# Mutational analysis of a nanobody against the bacterial protein RadC

The target was RadC from Eubacteriales, a bacterial protein annotated as a DNA repair protein; the sequence used may be a single domain of it. The binder was a nanobody, the single variable domain of a heavy-chain-only antibody. No binding measurements enter this account: the structures and every effect described are computed.

Target sequence: MEFTEIPVVRLKIIKEYDLKISDRNVYSADEAGPIFEDFIGGATLERLALLCIDSSNYAINVAILNIGNNKNVEVVPSEIFKIALLSNATSIIICHNHPSGLLEPSQYDIEVTKKIGRIGYLLGIKLIDSMIMGYNGEYFSMRNELKKAGEKNDSY

Starting nanobody sequence: QVQLVESGGGLVQAGGSLRLSCAVSGRPLSEYVVGWFRQAPGKEREFVATINWVYDEILYADSVKGRFTISRDTAKNMVFLQMNSLKIEDTALYYCAVVYAAFISNPRNPDQYDYWGQGTQVTVSS

Predicted structure:
């Protein structure tokens, strides 16, 4: 009787290098902005980055998920959540840069935020924010933009 | 900018009904999760009901199931809480709250909501 083989496998994240950061506590875009600026700021191609965060609001790791090609504004949710799940993240922040420096989100950026939020909701992995890096450490936060409107309204 | 106005509170006898409204302006509710929360004196803010506008998901606290109904009017950008068979223990300040649907993972947790109304008082007498 002749046998054939299938591999028995285990998955793990492999560290490429350490990113130096001033504080591992990440609650919002305010703390994530400097991290993403150091990680993908100034990139000449559009890049998508992921920051994974644990239940103690500590940064676990960062990863580059997508390097643009001639058609690639497309975000692949399975790549995001593969990393988040293997990292045991309870929350994530995503960020991409606009090499132009313009901070306004495209319609595609808005739809990606909704899609990733939905998948995260189903998996129990909170999307804290979706961010855009521009020039000189400037960033757009989808969540911060929405928060500013509500706080001005308490006097009506 | 997002603005929230609750209305419809008041004094009602036990067994009675009230309808609370939450009017949201500034952004369409179709992108948001809306929750109703309540706070009795000396207690923590407690989950009552939520509607996830994006996925048409509705959740209720066990204490209000079958008595309260959350609903919406997309054209008016409003959410309602119909409260029937009211009990004395339903006496509380009722708040509506919203958060962009992409940024919530637990609609029962008040800490996950970004915008809150001022609240409307519901008082149930015997």
């Amino acid at each position: 009787m002749e046998f054939t083989e299938i591999p028995v496998v285990r998955l793990k994240i492999i560290k490429e290098y350490d990113l130096k950061i001033s504080d591992r506590n990440v609650y919002s875009a305010d703390e994530a902005g400097p991290i993403f600026e150091d990680f993908i700021g100034g990139a000449t191609l559009e890049r998508l980055a992921l920051l994974c965060i644990d239940s103690s609001n500590y940064a676990i790791n960062v990863a580059i998920l997508n390097i643009g090609n001639n058609k690639n504004v497309e975000v692949v949710p399975s790549e995001i959540f593969k990393i988040a799940l293997l990292s045991n993240a309870t929350s994530i922040i995503i960020c991409h840069n606009h090499p132009s420096g313009l901070l306004e989100p495209s319609q595609y950026d808005i739809e990606v935020t909704k899609k990733i939020g939905r998948i995260g909701y189903l998996l129990g992995i909170k999307l804290i924010d979706s961010m855009i890096m521009g020039y000189n450490g400037e960033y757009f936060s989808m969540r911060n933009e929405l928060k500013k409107a509500g706080e001005k309204n308490d006097s009506y | 900018q997002v603005q929230l106005v609750e209305s419809g509170g008041g004094l009602v006898q036990a067994g009675g009904s009230l309808r609370l409204s939450c009017a949201v302006s500034g952004r369409p509710l179709s992108e948001y999760v809306v929750g109703w929360f309540r706070q009795a004196p000396g207690k923590e803010r407690e989950f009552v009901a939520t509607i996830n506008w994006v996925y048409d998901e509705i959740l209720y606290a066990d204490s209000v199931k079958g008595r309260f109904t959350i609903s919406r009017d997309t054209a008016k950008n409003m959410v309602f809480l119909q409260m029937n068979s009211l009990k004395i223990e339903d006496t509380a300040l009722y708040y509506c709250a919203v958060v962009y649907a992409a940024f919530i993972s637990n609609p029962r947790n008040p800490d996950q909501y970004d915008y809150w109304g001022q609240g409307t008082q519901v008082t149930v007498s015997s």

Residues are numbered sequentially along each chain as shown, not by an antibody scheme.

The target site was formed by two helical stretches, one from Thr113 to Leu122 and the other from Met142 to Glu151, together with the loop from Gly124 to Ile128 and the short strand segment Asp129–Ser130. It was chemically mixed. Leu127, Ile128, Met142 and Leu146 offered nonpolar surface, Lys114, Arg118, Lys126, Arg143 and Lys147 carried positive charge, and Tyr121 presented an aromatic ring with a polar hydroxyl.

In the starting model, the nanobody's third loop (CDR3) supplied most of the contacts. Its Phe103 lay against target Thr113, Leu127, Ile128, Asp129, Met142 and Arg143, while its Asp114 formed a salt bridge with target Arg143. In CDR1, binder Glu31 paired with target Lys114. In CDR2, binder Tyr55 contacted target Arg118, and binder Glu57 hydrogen-bonded to target Tyr121. This design was the first reference.

## 1. Arg27→His + Glu31→Leu

Both mutations lay in CDR1. In the reference, binder Arg27 made only slight contact with target Glu145 and Leu146, whereas binder Glu31 formed a salt bridge with target Lys114. How would the site respond to a smaller ring at one position and a nonpolar chain at the other?

The double mutant ranked worse, and the reference was kept. No reliable placement was obtained, so new contacts could not be assigned. Leucine cannot pair with the charge of Lys114, which may have contributed, but the two mutations were not separated.

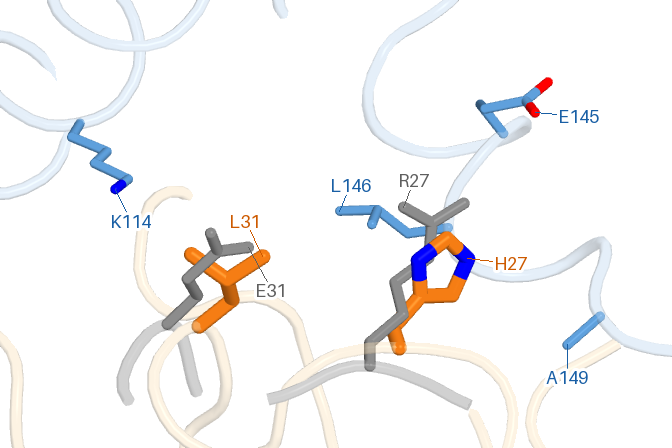
Close-up of Arg27→His + Glu31→Leu, with the old side chains in gray, the new ones in orange and target residues Lys114, Glu145, Leu146 and Ala149 in blue. In every panel, a dashed line is a polar contact in that particular model; only those that persist from model to model count as bonds in the text.

## 2. Arg27→Ala + Phe103→Trp

This step shortened the same CDR1 arginine, with its slight contacts to target Glu145 and Leu146, and enlarged the CDR3 aromatic. Binder Phe103 already touched target Thr113, Leu127, Ile128, Asp129, Met142 and Arg143.

The modelled interface improved greatly, and both mutations entered the reference. Trp103 kept all six contacts of the phenylalanine, while Ala27 had no steady contact. Elsewhere, binder Gln1 gained a backbone-to-backbone hydrogen bond with target Gly150 and contact with Glu151, and binder Asn52 reached Tyr121; binder Ala102 lost its contact with Thr113. Tryptophan's larger aromatic surface plausibly suited this largely nonpolar area, although the pair leaves its share of the gain unproven.

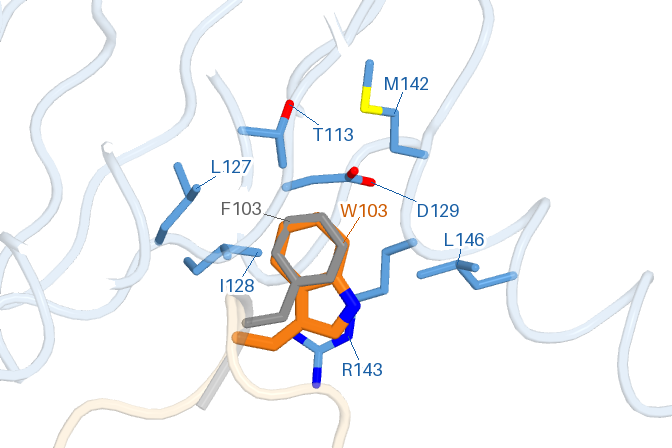
Close-up of Phe103→Trp with target residues Thr113, Leu127, Ile128, Asp129, Met142, Arg143 and Leu146.

## 3. Tyr55→Phe + Ala102→Met

In CDR2, binder Tyr55 lay against target Arg118, Tyr121 and Leu122, and its side chain hydrogen-bonded to the backbone of Arg118. The first mutation removed the hydroxyl but kept the ring. In CDR3, binder Ala102 had only slight contact with target Thr113, Lys114, Gly117 and Leu127; the second mutation gave it a long, nonpolar side chain.

The double mutant was a better predicted binder and became the reference. Phe55 retained the three packing contacts without the hydrogen bond, Met102 packed against Thr113 and Lys114, and binder Val2 gained contact with Gly150. The longer methionine may have compensated for the lost hydrogen bond, but the individual effects remain unknown.

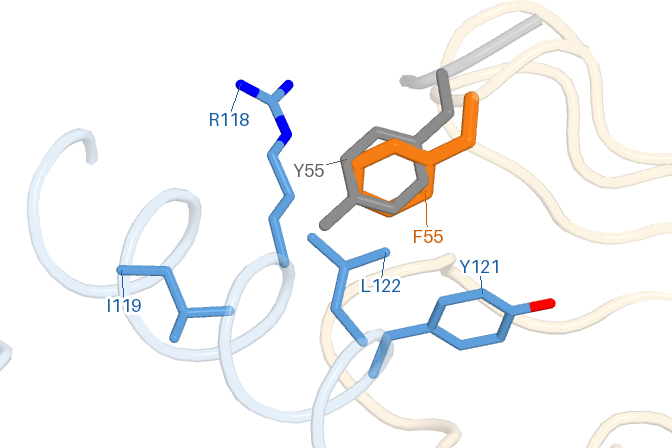
Close-up of Tyr55→Phe with target residues Arg118, Ile119, Tyr121 and Leu122.

## 4. Phe55→Ile + Pro107→Tyr

Here the new CDR2 phenylalanine, packed against target Arg118, Tyr121 and Leu122, was replaced by a branched aliphatic residue. In CDR3, binder Pro107, which touched target Tyr121, was exchanged for a bulky aromatic.

Predicted affinity was far lower, and neither mutation was retained. The model gave no dependable arrangement from which to read contacts. Loss of the aromatic ring at position 55 is one possible reason, but the added bulk at position 107 could equally have mattered.

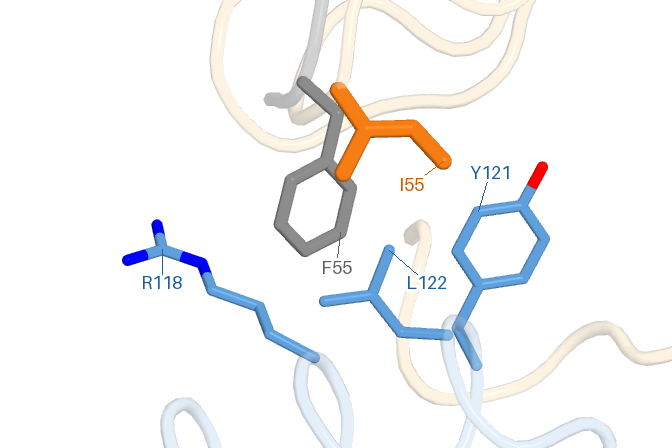
Close-up of Phe55→Ile with target residues Arg118, Tyr121 and Leu122.

## 5. Phe55→Val + Asp114→Ser

Position 55 was again changed to an aliphatic residue, this time the smaller valine, in place of the ring that contacted target Arg118, Tyr121 and Leu122. The second mutation replaced binder Asp114, the salt-bridge partner of target Arg143, with an uncharged serine.

The calculation strongly disfavored the combination, so the reference stood. No trustworthy pose emerged. Serine lacks the charge needed to pair with Arg143, and valine lacks an aromatic ring; either loss, or both, may have been responsible.

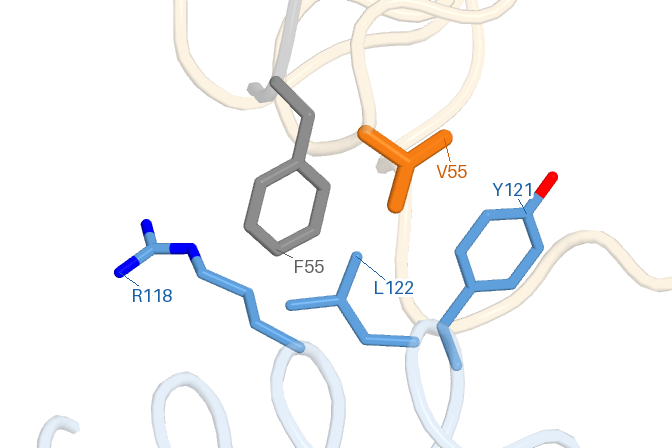
Close-up of Phe55→Val with target residues Arg118, Tyr121 and Leu122.

## 6. Tyr115→Pro

This single mutation lay near the end of CDR3. Binder Tyr115 made only slight contact with target Leu146, Lys147 and Gly150 in the reference.

The mutant ranked far worse and was not carried forward. Its position on the target could not be modelled with confidence. Proline restricts the backbone as well as removing the aromatic side chain, which may explain an effect larger than the slight contacts would suggest.

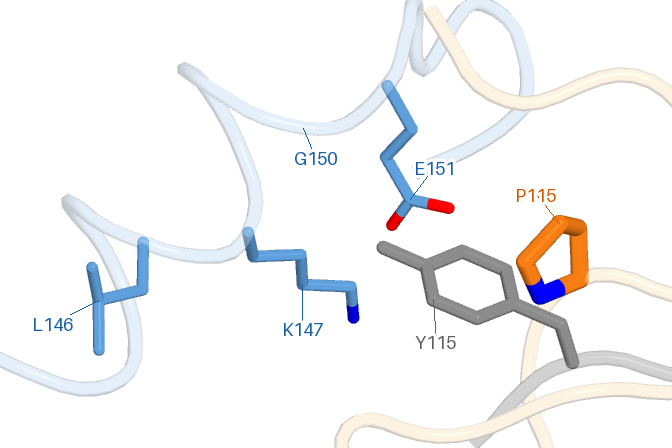
Close-up of Tyr115→Pro with target residues Leu146, Lys147, Gly150 and Glu151.

## 7. Tyr100→Ala + Met102→Leu

Both mutations trimmed CDR3. Binder Tyr100 packed against target Leu146, and binder Met102 lay against target Thr113 and Lys114. Alanine removed a ring, while leucine kept the nonpolar character of methionine in a shorter, branched form.

The modelled interface deteriorated severely, leaving the reference unchanged. Contacts could not be assigned with any certainty. The loss of the Tyr100 ring is a plausible contributor, but the result does not show which mutation did the damage.

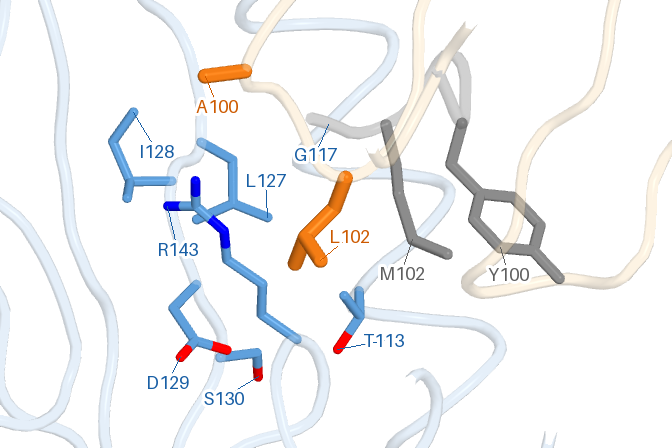
Close-up of Tyr100→Ala + Met102→Leu with target residues Thr113, Gly117, Leu127, Ile128, Asp129, Ser130 and Arg143.

## 8. Asn52→Lys + Phe55→Leu

Two CDR2 residues changed together. Binder Asn52 hydrogen-bonded to and packed against target Tyr121, while binder Phe55 contacted target Arg118, Tyr121 and Leu122. The mutations introduced a positive charge and a nonpolar side chain without a ring.

This was a far poorer predicted binder, and the reference was retained. The calculation again gave no secure pose. A lysine added near the positively charged Arg118 may have been unfavorable, as may the loss of the ring, but their effects cannot be divided.

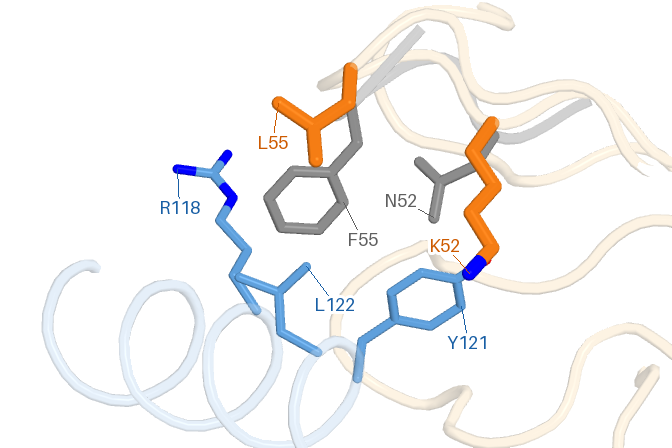
Close-up of Asn52→Lys + Phe55→Leu, laid onto the pose of the earlier design, with target residues Arg118, Tyr121 and Leu122.

## 9. Ala101→Thr

Binder Ala101, in CDR3, had only slight contact with target Gly117. Threonine added a little bulk and a hydroxyl group.

Predicted affinity was higher, and the mutation was incorporated into the reference. Thr101 packed against target Tyr121, and the neighboring Met102 gained contact with Gly117. The slightly larger side chain probably filled space that alanine had left open.

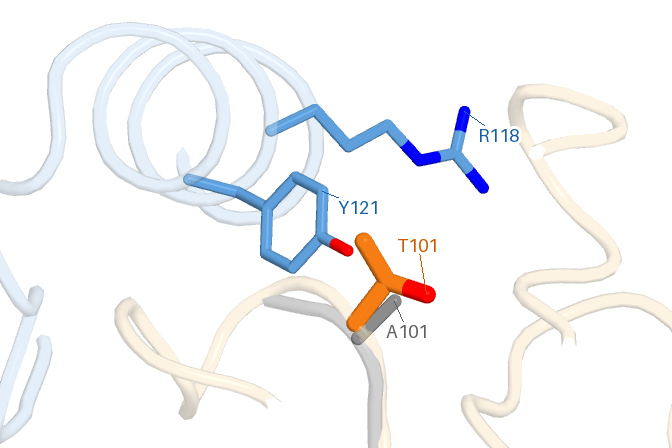
Close-up of Ala101→Thr with target residues Arg118 and Tyr121.

## 10. Asp114→Glu

Binder Asp114 formed a salt bridge with target Arg143. Glutamate preserved the negative charge on a longer side chain.

The two designs ranked essentially level, so the aspartate was kept. Glu114 maintained the salt bridge with Arg143. Retention of the charge is a reasonable explanation for the unchanged prediction.

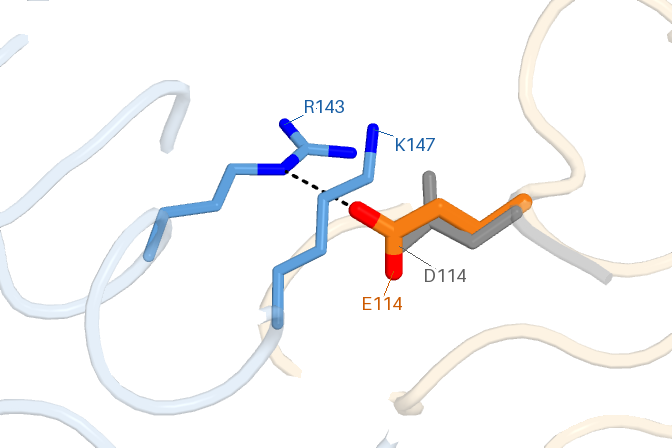
Close-up of Asp114→Glu with target residues Arg143 and Lys147.

## 11. Pro107→Lys

Binder Pro107 packed against target Tyr121. Lysine replaced this compact, rigid residue with a long, charged one.

The mutation was strongly disfavored by the calculation and was left out of the reference. Yet Lys107 still packed against Tyr121 and also hydrogen-bonded to it. Binder Gln1 gained contact with Asn153, and Tyr115 gained a hydrogen bond to the backbone of Leu146 and contact with Gly150. Binder Ser105, however, lost its contacts with Gly124 and Ile125. These changes do not adequately explain so large a decline.

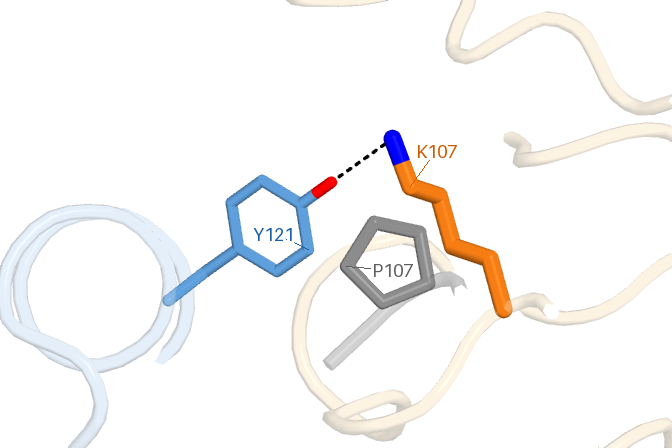
Close-up of Pro107→Lys with target residue Tyr121.

## 12. Ala27→Arg + Trp53→Asn

The first mutation restored the original CDR1 arginine; the second replaced a CDR2 tryptophan with a smaller polar residue. Neither Ala27 nor Trp53 had a steady contact with the target in the reference.

The pair ranked far worse, and the reference remained in place. No reliable interface could be described. Because neither original side chain made a lasting contact, the contacts offer no explanation.

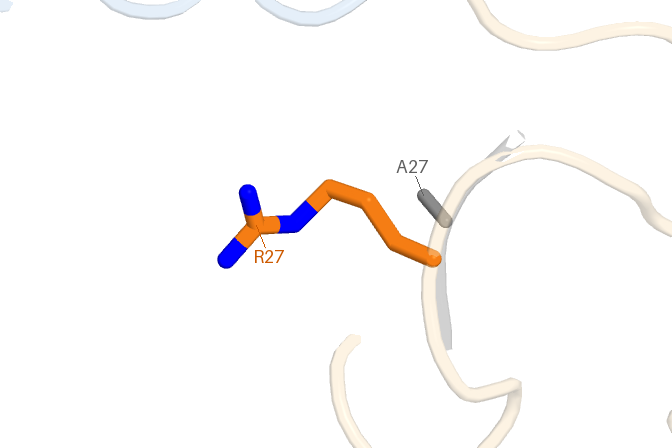
Close-up of Ala27→Arg, laid onto the pose of the earlier design, with no target residue close enough to be drawn.

## 13. Ile104→Met + Ser105→Tyr

These neighboring CDR3 residues both touched the target: binder Ile104 packed against Tyr121, and binder Ser105 against Gly124, Ile125 and Lys126. The mutations brought a flexible nonpolar chain and a large aromatic side chain.

The double mutant was a poorer predicted binder and was set aside. Met104 kept its contact with Tyr121, but Tyr105 touched only Gly124 and Lys126. Thr101 gained a hydrogen bond to Arg118, Asp114 gained contact with Lys147, and Tyr115 hydrogen-bonded to the backbone of Leu146. Against this, Asn52 lost both its interactions with Tyr121, and Tyr100 lost Leu146. The bulk of Tyr105 may have disturbed the arrangement, though Met104 was not tested separately.

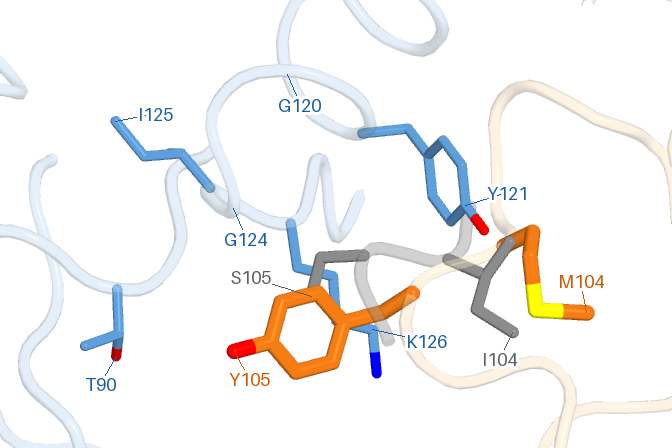
Close-up of Ile104→Met + Ser105→Tyr with target residues Thr90, Gly120, Tyr121, Gly124, Ile125 and Lys126.

## 14. Ala27→Arg

This step examined the return of arginine in CDR1 by itself. Binder Ala27 had no steady contact with the target.

Predicted affinity was far lower, and alanine stayed in the reference. The arginine variant had no well-defined placement. Its cost therefore could not be traced to a particular contact.

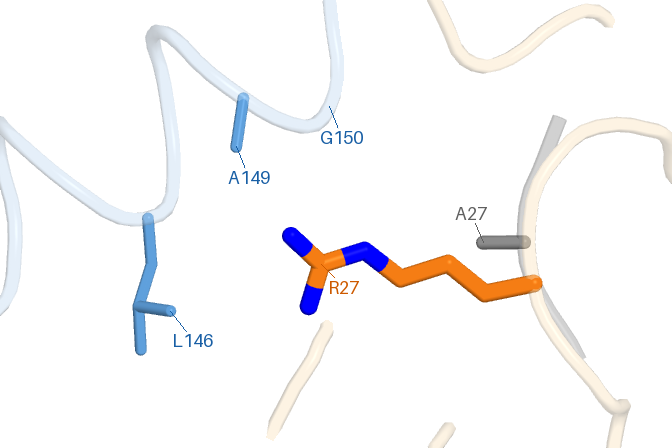
Close-up of Ala27→Arg, laid onto the pose of the earlier design, with target residues Leu146, Ala149 and Gly150.

## 15. Ala27→Arg + Asn106→Asp

The CDR1 arginine was now combined with a CDR3 mutation that introduced a negative charge. Neither Ala27 nor Asn106 had a steady contact with the target beforehand.

The calculation found no meaningful difference, and the reference was not replaced. Arg27 packed against target Ala149 and hydrogen-bonded to the backbone of Asp154, while Asp106 still had no steady contact. Tyr100 lost its contact with Leu146. The new and lost contacts may have offset one another, but they do not explain why arginine was tolerated here and not in the preceding step.

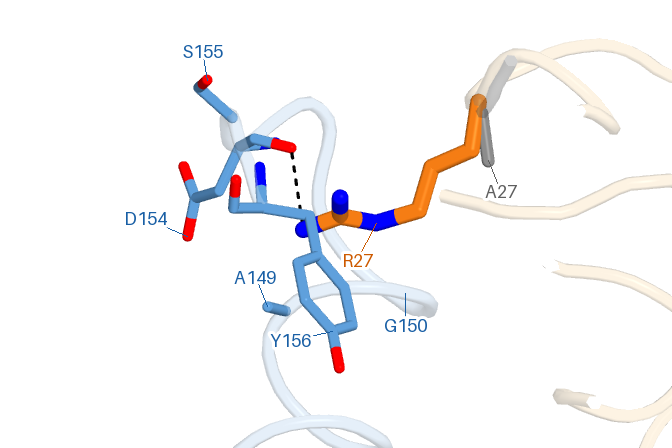
Close-up of Ala27→Arg with target residues Ala149, Gly150, Asp154, Ser155 and Tyr156.

## The final design and what the site favored

The best design was the reference established by Ala101→Thr. It differed from the starting nanobody by Arg27→Ala, Tyr55→Phe, Ala101→Thr, Ala102→Met and Phe103→Trp, and it ranked far better than the start.

Final nanobody sequence: QVQLVESGGGLVQAGGSLRLSCAVSGAPLSEYVVGWFRQAPGKEREFVATINWVFDEILYADSVKGRFTISRDTAKNMVFLQMNSLKIEDTALYYCAVVYTMWISNPRNPDQYDYWGQGTQVTVSS

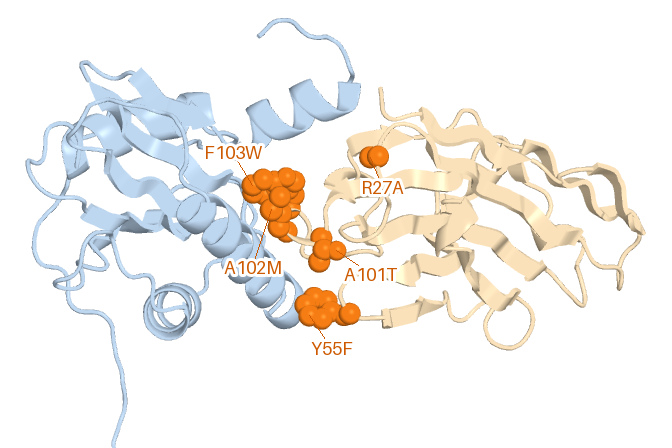
The whole final complex, with the target in pale blue, the binder in pale orange and the side chains that differ from the start as orange spheres.

The predictions favored a broad aromatic residue at binder position 103, where Trp103 covered target Thr113, Leu127, Ile128, Asp129, Met142, Arg143 and Leu146. They also favored phenylalanine at position 55, against Arg118, Tyr121 and Leu122. Isoleucine, valine and leucine there all accompanied large declines, but always beside a second mutation, so the case for an aromatic ring is strong rather than proven.

Around these residues, the site favored close-fitting side chains. Thr101 was supported by a single mutation. Met102 suited the surface of Thr113, Lys114 and Gly117, although its benefit was never isolated. Pro107 was preferable to lysine despite the latter's extra hydrogen bond, a reminder that adding a contact need not improve a prediction. Tyr115 was clearly preferable to proline. Keeping Tyr100 against Leu146 and Asn52 against Tyr121 seems prudent, though both were tested only in combinations.

Charge mattered too. A negative residue at position 114 was favored opposite Arg143, with aspartate and glutamate nearly equivalent. Glu31 was a sensible match for Lys114, although its replacement was tested only alongside another mutation. Position 27 calls for caution: alanine was favored over arginine alone, but arginine was tolerated with Asp106. Overall, the predictions advise preserving the aromatic and acidic anchors, filling small gaps modestly, and avoiding aliphatic substitutions at position 55, proline at 115 and lysine at 107.